# Redesigning a Minibinder against a UspA Domain-Containing Protein

The target is a UspA domain-containing protein from an unclassified member of the Betaproteobacteria.

Target sequence: MYRKIMVVTFGTELSNKAVKEAARLAHSVGAKLLILHVRSPLDVPDHADGGALSRLGEERIMDEIYDQERKLLEGAVGIAASFGVEAETAFIADLAAHEAIVRVCQEQQCDLIVMATRIHRAIPGFLVQSQTQKVLAKTSTPVLVVR

Starting binder, an 81-residue minibinder: MKFNNGIDLEKLKKAVEAIINGSDDKEDILEQLSKDVKKLDEEQFNKLIDEVLELAEKSKKPIRIRFLIRTLRDVFKRARQ

Structure prediction before any mutation:
Amino acid sequence: MYRKIMVVTFGTELSNKAVKEAARLAHSVGAKLLILHVRSPLDVPDHADGGALSRLGEERIMDEIYDQERKLLEGAVGIAASFGVEAETAFIADLAAHEAIVRVCQEQQCDLIVMATRIHRAIPGFLVQSQTQKVLAKTSTPVLVVR
Amino acid sequence: MKFNNGIDLEKLKKAVEAIINGSDDKEDILEQLSKDVKKLDEEQFNKLIDEVLELAEKSKKPIRIRFLIRTLRDVFKRARQ
Repeated sequence: MYRKIMVVTFGTELSNKAVKEAARLAHSVGAKLLILHVRSPLDVPDHADGGALSRLGEERIMDEIYDQERKLLEGAVGIAASFGVEAETAFIADLAAHEAIVRVCQEQQCDLIVMATRIHRAIPGFLVQSQTQKVLAKTSTPVLVVR
Repeated sequence: MKFNNGIDLEKLKKAVEAIINGSDDKEDILEQLSKDVKKLDEEQFNKLIDEVLELAEKSKKPIRIRFLIRTLRDVFKRARQ
């Protein structure tokens, strides 16, 4: 069965659903769990953008953004812990996240990738391929897609 | 408006709007937008940035817009090396 499961989080609630499913599976089969956080340069909390945070200097803004990222990752680790799974963590900050996901999976010898996916909203004339679709095209590792 | 390389400024503007509004797929949209930006010449890029700045005047998300502009400028600059 699976020995080391990688779950990818983009720091969203949908990603937390993927973490939950991955942790449940890891517990059931005795696999190790790696939580891979994909950092976005655009991760600014909606409630903070346009408020007091917007008036701070760059260093302070980045500190608050990193604090929110840390809290989201701690939440994911906490979800895994609620299923009795002590998860390892890692992060990537690449714009081509799918390449880094496949690379880390290989380096960490993961034998399953768990990802959440969302239904694309079409922008007329602007083709967008999800990171999940790109990972599927680039790896032979099994991918469990959580919807 | 279409550019000579087949890229449509109105489509890029809509991609920017989706990113600013926090679309669920904003990271995927940003990656594709970045690929399109690499194909622009300086005049085309400046027109795109002007459109983003115009959206910024109406937006209540100034941090996100500032980070987006920085990302796009960096992508454009590196593509021209």

The structures and the effects described here are all computed by a structural model; they are likely, but no experiment has verified them.

## Step 1: L33K and R70Y

Two replacements are made in the starting binder. L33, on helix 2, becomes lysine, exchanging a greasy side chain for a charged one. R70, on helix 4, becomes tyrosine, giving up a positive charge for an aromatic ring. The model does not settle on a placement for the starting binder, so what either old residue touches cannot be said.

Predicted binding is essentially unchanged, and the starting binder remains the best design so far. The new version has no trustworthy placement either, so the contacts offer no explanation.

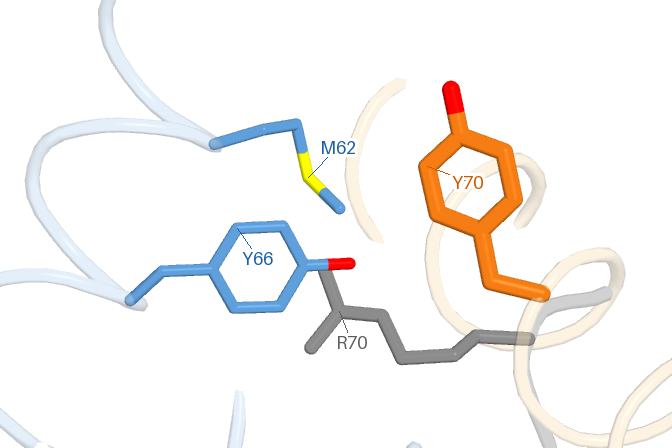
R70Y in close-up, with the old side chain in gray, the new one in orange and target residues M62 and Y66 in blue. The close-ups each come from a single predicted structure, whose polar contacts are dashed; the text goes by what most predictions agree on, which may be fewer bonds.

## Step 2: A18V, E31R and I63M

Three replacements go into the starting binder together. On helix 1, A18V adds a little greasy bulk. On helix 2, E31R reverses a charge. On helix 4, I63M exchanges a branched hydrophobic side chain for a longer, more flexible one. The contacts of the old residues are still unknown.

The model again sees no real difference in predicted binding, and the starting binder stays in place. With no dependable pose before or after, this says little about any of the three positions.

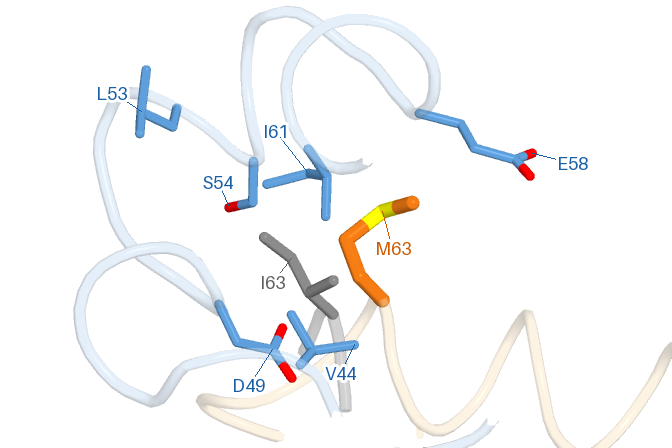
I63M in close-up, with target residues V44, D49, L53, S54, E58 and I61.

## Step 3: K11H and K61N

Here two lysines are replaced in the starting binder. K11, on helix 1, becomes histidine, and K61, in the loop before helix 4, becomes asparagine. Both replacements reduce positive charge, though the partners of the old lysines, if any, are not known.

Predicted binding is weaker, so neither replacement is kept. Again no interface is resolved well enough to give a reason, and the two effects cannot be separated.

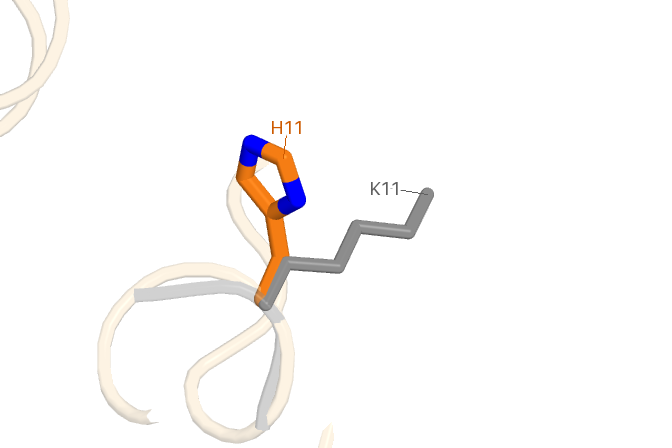
K11H in close-up; no target residue lies close enough to be drawn.

## Step 4: L30S

A single replacement is made in the starting binder: L30, on helix 2, becomes serine. A large hydrophobic side chain gives way to a small polar one. What the leucine touches is unknown, for the same reason as before.

Predicted binding is much stronger, and the serine version becomes the best design so far. The model now places the binder with confidence. S30 rests against the target's L42, and its side chain hydrogen-bonds to the backbone of the target's L95. A likely reason is that serine can make this hydrogen bond while leucine cannot.

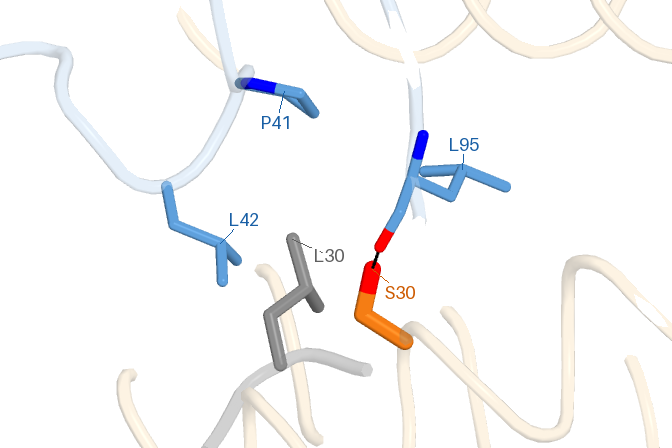
L30S in close-up, with target residues P41, L42 and L95.

## Step 5: L33A, L68E and R70K

Three replacements are added to the S30 design. With its pose resolved, the old contacts can be read. L33, on helix 2, packs against the target's L95. On helix 4, L68 packs against the target's P41, while R70 lies against M62 and hydrogen-bonds to Y66. The replacements are alanine at 33, glutamate at 68 and lysine at 70.

Predicted binding is much weaker, and the S30 design is retained. The confident placement is lost, so no new contacts can be described. One plausible contribution is the loss of hydrophobic surface at 33 and 68, where alanine is smaller and glutamate is charged, but the three replacements are not tested apart.

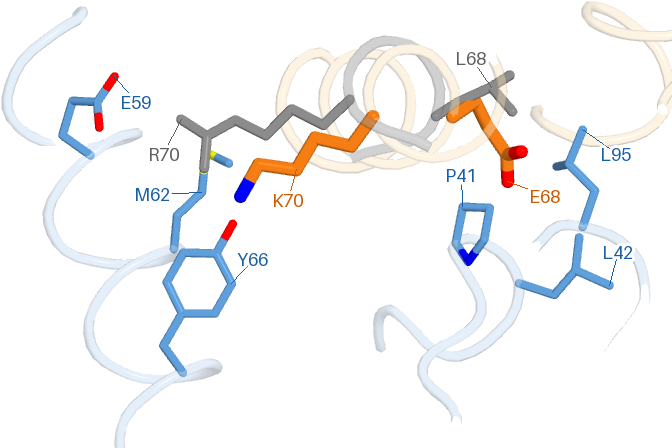
L68E and R70K in close-up, with target residues P41, L42, E59, M62, Y66 and L95.

## Step 6: E31D and D74E

Two acidic residues of the S30 design are exchanged for their near twins. E31, on helix 2, packs against the target's H98 and forms a salt bridge with K134, but it also sits near E99, which carries the same negative charge. D74, on helix 4, only grazes the target's A93. The replacements are E31D, one carbon shorter, and D74E, one carbon longer.

Predicted binding is stronger, and both replacements are carried forward. D31 keeps H98 and the salt bridge with K134, and is no longer listed close to E99. E74 makes the same faint contact as before, while the binder's V75 gains packing on the target's D94. Relief from the repulsion near E99 may explain part of the gain, though the pair is tested only together.

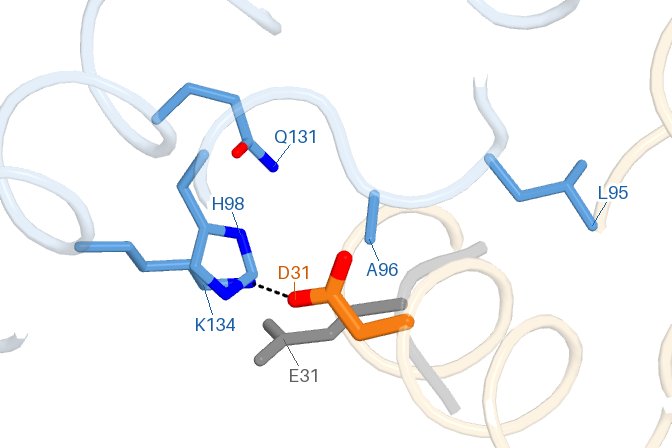
E31D in close-up, with target residues L95, A96, H98, Q131 and K134.

## Step 7: K2N, I63T and R64K

The best design so far now receives three replacements. K2, near the start of the chain, has no lasting contact with the target. I63, on helix 4, packs against the target's A48, D49, E58, I61 and M62, and its backbone hydrogen-bonds to D49. Next to it, R64 packs on V44, reaches the backbone of V44 with its side chain, forms a salt bridge with D46 and makes a backbone hydrogen bond of its own to D49. The new residues are N2, T63 and K64.

The model predicts weaker binding, and none of the three is kept. T63 gains a side-chain hydrogen bond to D49 but keeps packing only on A48. K64 holds the salt bridge with D46 but loses the hydrogen bond to V44's backbone. Elsewhere, K61 and F67 lose packing on D49 and P41. The lost hydrophobic contact around 63 may matter, but the replacements are not separated.

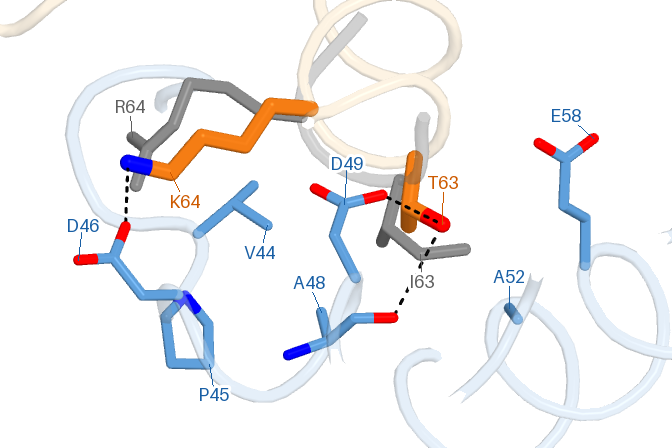
I63T and R64K in close-up, with target residues V44, P45, D46, A48, D49, A52 and E58.

## Step 8: Q32R

One replacement is made: Q32, on helix 2, becomes arginine. The glutamine has no steady contact with the target, so this adds a positive charge outside the modelled interface.

Predicted binding stays about where it was, and Q32 is retained. The arginine finds no steady partner on the target either, which probably explains the indifference.

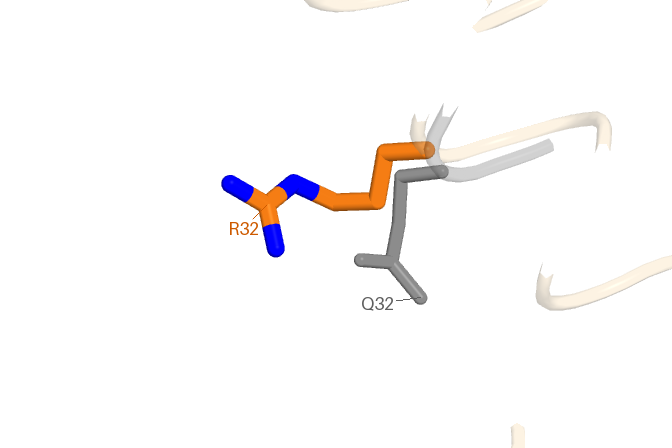
Q32R in close-up; no target residue lies close enough to be drawn.

## Step 9: R78Y

R78, near the end of helix 4, is replaced alone by tyrosine. The arginine packs on the target's I92 and R103, hydrogen-bonds to the backbone of A93 and forms a salt bridge with D94. It does all this despite sitting near R103, a residue of like charge.

Predicted binding becomes much weaker, and R78 stays. Y78 still packs on R103 and hydrogen-bonds to R103 and E107, but its contacts with I92, A93 and D94 are gone. The likely reason is charge: neutral tyrosine cannot replace the salt bridge with D94.

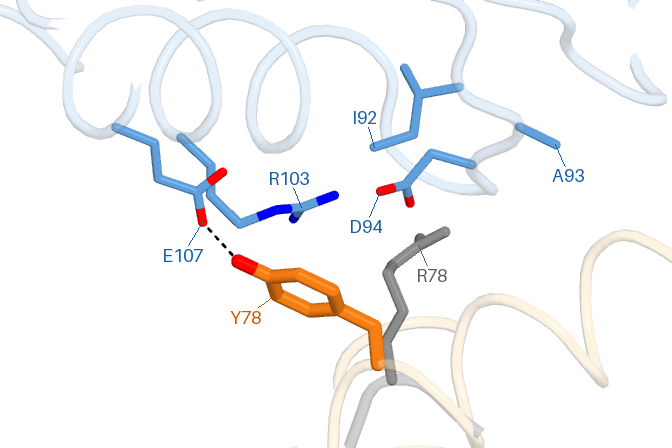
R78Y in close-up, with target residues I92, A93, D94, R103 and E107.

## Step 10: E27L, L72D and R78L

Three replacements enter the best design so far. E27, on helix 2, packs on the target's L42 and Q131 and hydrogen-bonds to S130 and Q131, including Q131's backbone. L72, on helix 4, only brushes L95. R78 has the contacts described in the previous step. E27 and R78 become leucine, while L72 becomes aspartate.

Predicted binding is much weaker, so all three are set aside. The model no longer places the binder confidently. Leucine can supply neither the hydrogen bonds of E27 nor the salt bridge of R78, a probable part of the loss, but the share of each replacement is unknown.

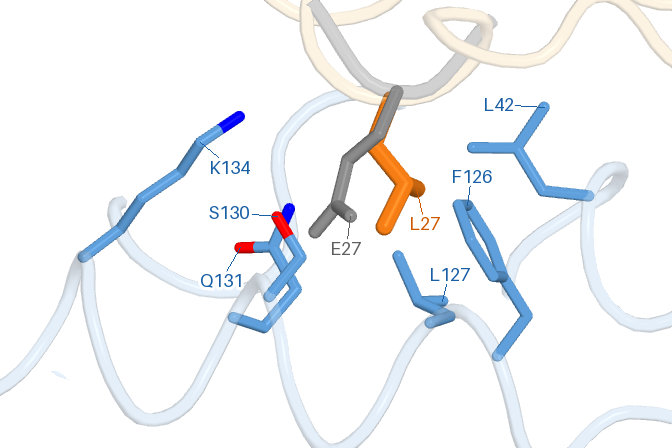
E27L in close-up, with target residues L42, F126, L127, S130, Q131 and K134.

## Step 11: S30A, D31E and R64K

This step changes two neighbors on helix 2 and one residue on helix 4. S30 packs on the target's L42 and hydrogen-bonds to L95's backbone. D31 packs on H98 and pairs with K134. R64 contacts V44, D46 and D49 as before. The replacements are alanine, glutamate and lysine, respectively.

The prediction is weaker binding, and the best design so far is unchanged. A30 packs on L42 and L95 but has no side-chain hydrogen bond to offer. E31 gains a hydrogen bond to H98 and a salt bridge with K138, yet again lies near the like-charged E99. K64 keeps its salt bridge with D46. The missing hydrogen bond at 30 and the repulsion at 31 are both reasonable suspects.

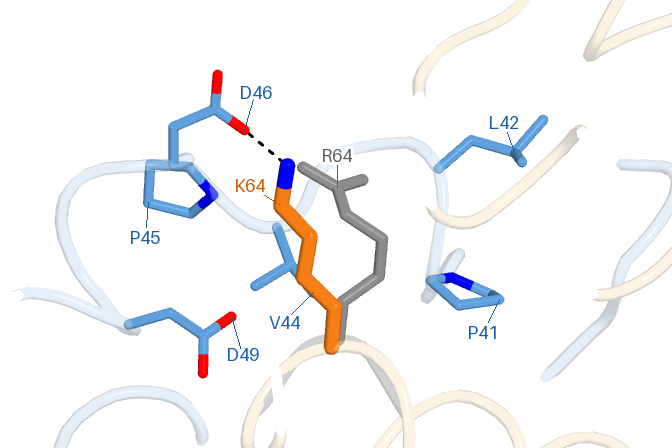
R64K in close-up, with target residues P41, L42, V44, P45, D46 and D49.

## Step 12: R64K

Now R64K is made alone. The arginine on helix 4 packs on the target's V44, hydrogen-bonds to V44's backbone through its side chain, pairs with D46 and hydrogen-bonds to D49 through its own backbone.

Predicted binding is about the same, and R64 remains. K64 loses only the hydrogen bond to V44's backbone. Since lysine is also positively charged, the preserved salt bridge with D46 probably accounts for the tolerance.

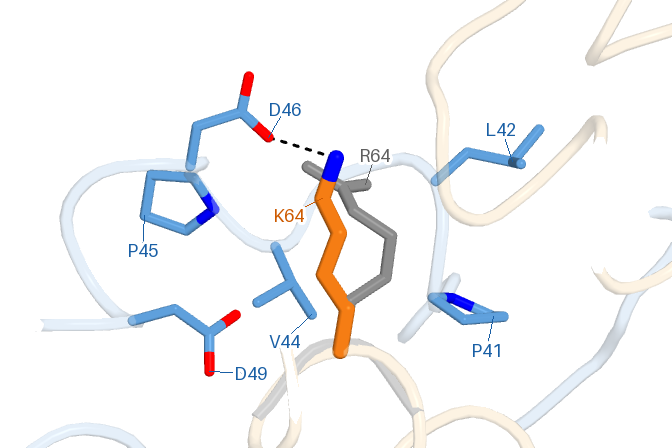
R64K alone in close-up, with target residues P41, L42, V44, P45, D46 and D49.

## Step 13: K60D and R64K

R64K is paired here with K60D, which reverses a charge in the loop before helix 4. K60 makes only marginal contact with the target's D49; R64 has the contacts just described.

The two replacements leave predicted binding level with the best design so far, which is kept. D60 remains at the margin of D49. K64 retains its salt bridge with D46 and its backbone hydrogen bond to D49, though not its packing on V44. The slight contact at 60 may be why its charge counts for little.

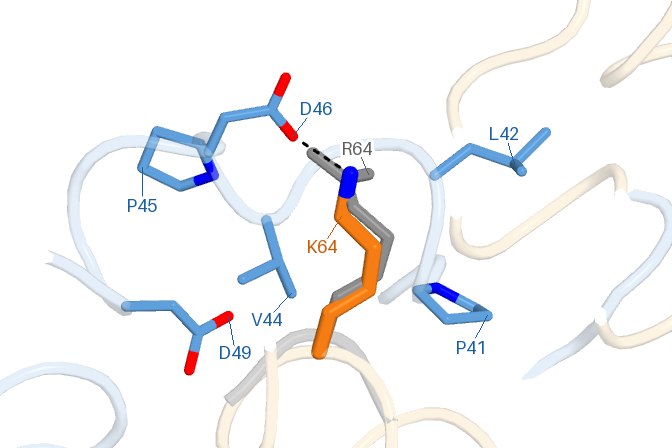
R64K, made alongside K60D, in close-up with target residues P41, L42, V44, P45, D46 and D49.

## Step 14: D41N

D41, in a loop, is replaced by asparagine, which is similar in size but uncharged. The aspartate has no steady contact with the target.

The model finds no meaningful change in predicted binding, and D41 is kept. N41 makes no steady contact either, consistent with a position outside the interface.

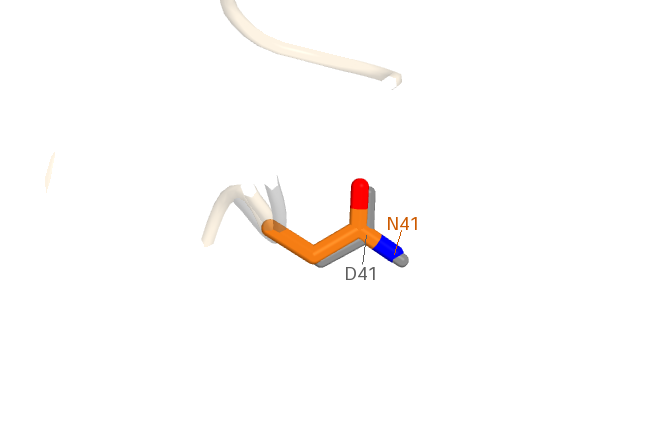
D41N in close-up; no target residue lies close enough to be drawn.

## Step 15: F67W and E74F

Two aromatic residues are introduced on helix 4. F67 packs broadly on the target's R39, P41, V44, M62, I65 and Y66, while E74 barely meets A93. They become tryptophan and phenylalanine.

Predicted binding is much weaker, and neither replacement is kept. The whole pose shifts. W67 hydrogen-bonds to P41's backbone and packs on V44, E58, I61, M62 and I65, while F74 has no steady contact. Helix 1 gains contacts with G125 and F126, but helix 2 loses the packing of K26 and S30 on L42 and the salt bridge between D28 and K134. Tryptophan's greater bulk may force the shift, though E74F could also contribute.

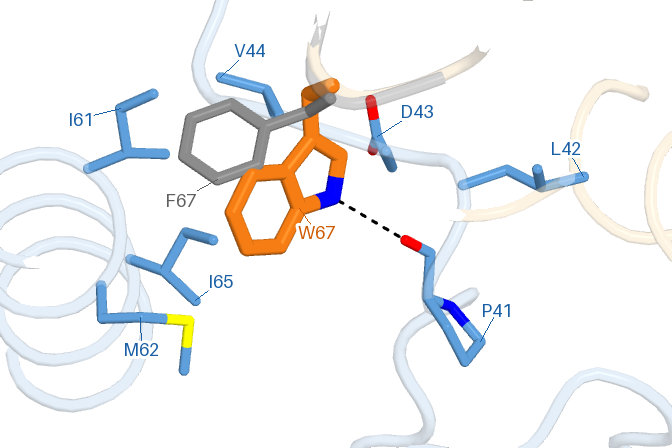
F67W in close-up, with target residues P41, L42, D43, V44, I61, M62 and I65.

## Step 16: D31T, K61Q and T71V

Three replacements are tried together. D31, on helix 2, packs on the target's H98 and pairs with K134. K61, in the loop, packs on D49. T71, on helix 4, packs on P41, D94 and L95. They become threonine, glutamine and valine.

Predicted binding is much weaker, and the best design so far stands. T31 still touches H98 but, being uncharged, cannot form the salt bridge with K134, a likely part of the loss. Q61 hardly reaches D49, and V71 keeps only P41. Nearby, P62 loses E58, while I63 and R66 lose M62. The contributions remain entangled.

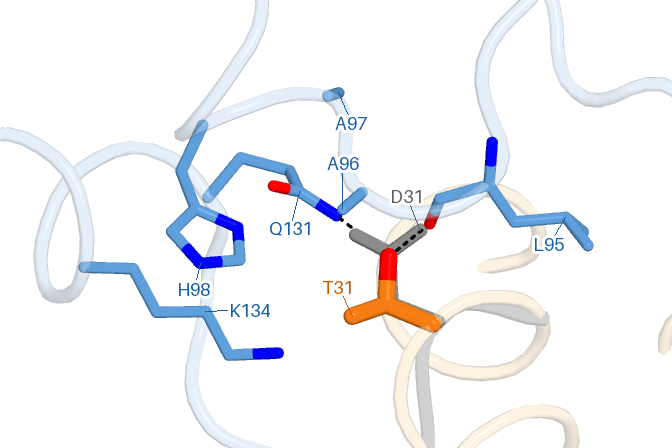
D31T in close-up, with target residues L95, A96, A97, H98, Q131 and K134.

## Step 17: I63T, F67I and L72M

Three helix 4 residues are replaced in the best design so far. I63 packs on the target's A48, D49, E58, I61 and M62; F67 covers R39, P41, V44, M62, I65 and Y66; L72 just touches L95. The new residues are threonine, isoleucine and methionine.

Predicted binding is stronger, and all three are carried forward. T63 packs on A48 and I61 and adds a side-chain hydrogen bond to D49. I67 makes a smaller set of contacts, with V44, I61 and M62, while M72 now packs on L95. R64 also reaches P45's backbone, and R70 gains a salt bridge with E58, although R66 loses its own. Methionine's longer, flexible side chain may help at 72, but the gain belongs to the group.

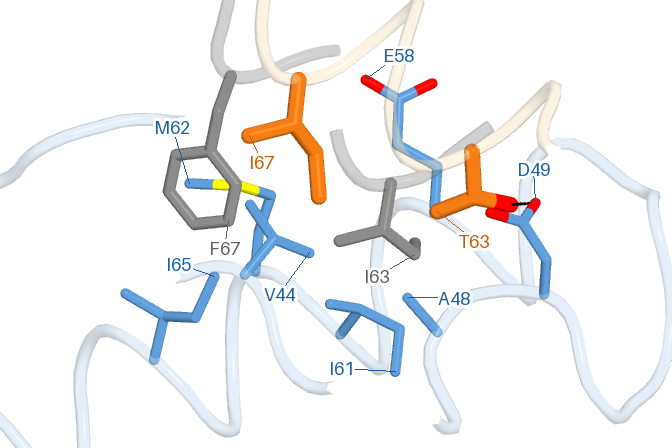
I63T and F67I in close-up, with target residues V44, A48, D49, E58, I61, M62 and I65.

## The best design overall

The design from step 17 is the best overall. It carries L30S, E31D, I63T, F67I, L72M and D74E, and its predicted binding is much stronger than that of the starting binder.

Best design: MKFNNGIDLEKLKKAVEAIINGSDDKEDISDQLSKDVKKLDEEQFNKLIDEVLELAEKSKKPTRIRILIRTMREVFKRARQ

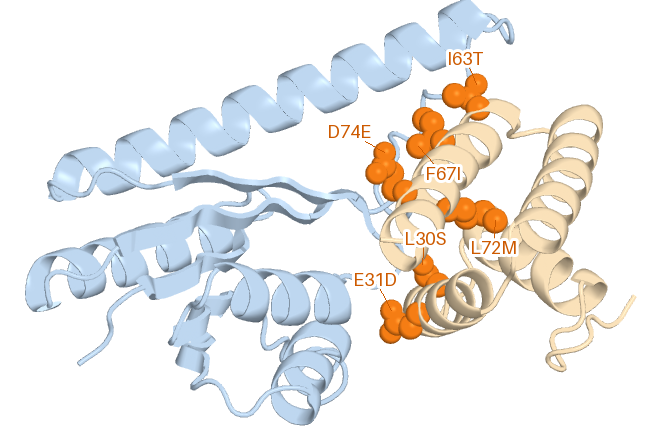
The whole complex, with the target in pale blue, the binder in pale orange and the side chains that differ from the start as orange spheres.

## What this target wants from a binder

The predictions favor a binder that lays helices 2 and 4 across the target, matching charge at the edges and placing compact hydrophobic side chains between them.

On helix 2, position 30 suits a small polar residue: serine alone brings a large predicted gain over leucine. Position 31 favors a short acid that pairs with K134 without crowding E99, although aspartate's advantage over glutamate is never isolated. E27 offers hydrogen bonds near Q131, and L33 offers hydrophobic contact with L95; both are best kept, with the caution that each was replaced only in company.

On helix 4, R78 has the clearest case. Tyrosine alone costs much predicted binding, so a positive charge facing D94 is worth preserving. Position 64 also wants a positive charge, for D46, but lysine serves about as well as arginine. Position 67 favors a hydrophobic side chain, with isoleucine in the best design and tryptophan suspect. Position 63 accepts threonine in that setting, though threonine also appears in a weaker combination. Hydrophobic residues at 68 and 72 suit P41 and L95, and R70 can pair with E58.

What to avoid, then, is losing the charge at 78, placing a large greasy residue at 30, and, more tentatively, removing the acid at 31 or putting acids at 68 and 72. Positions 32 and 41 lie outside the predicted contacts, and the changes tried there make little difference.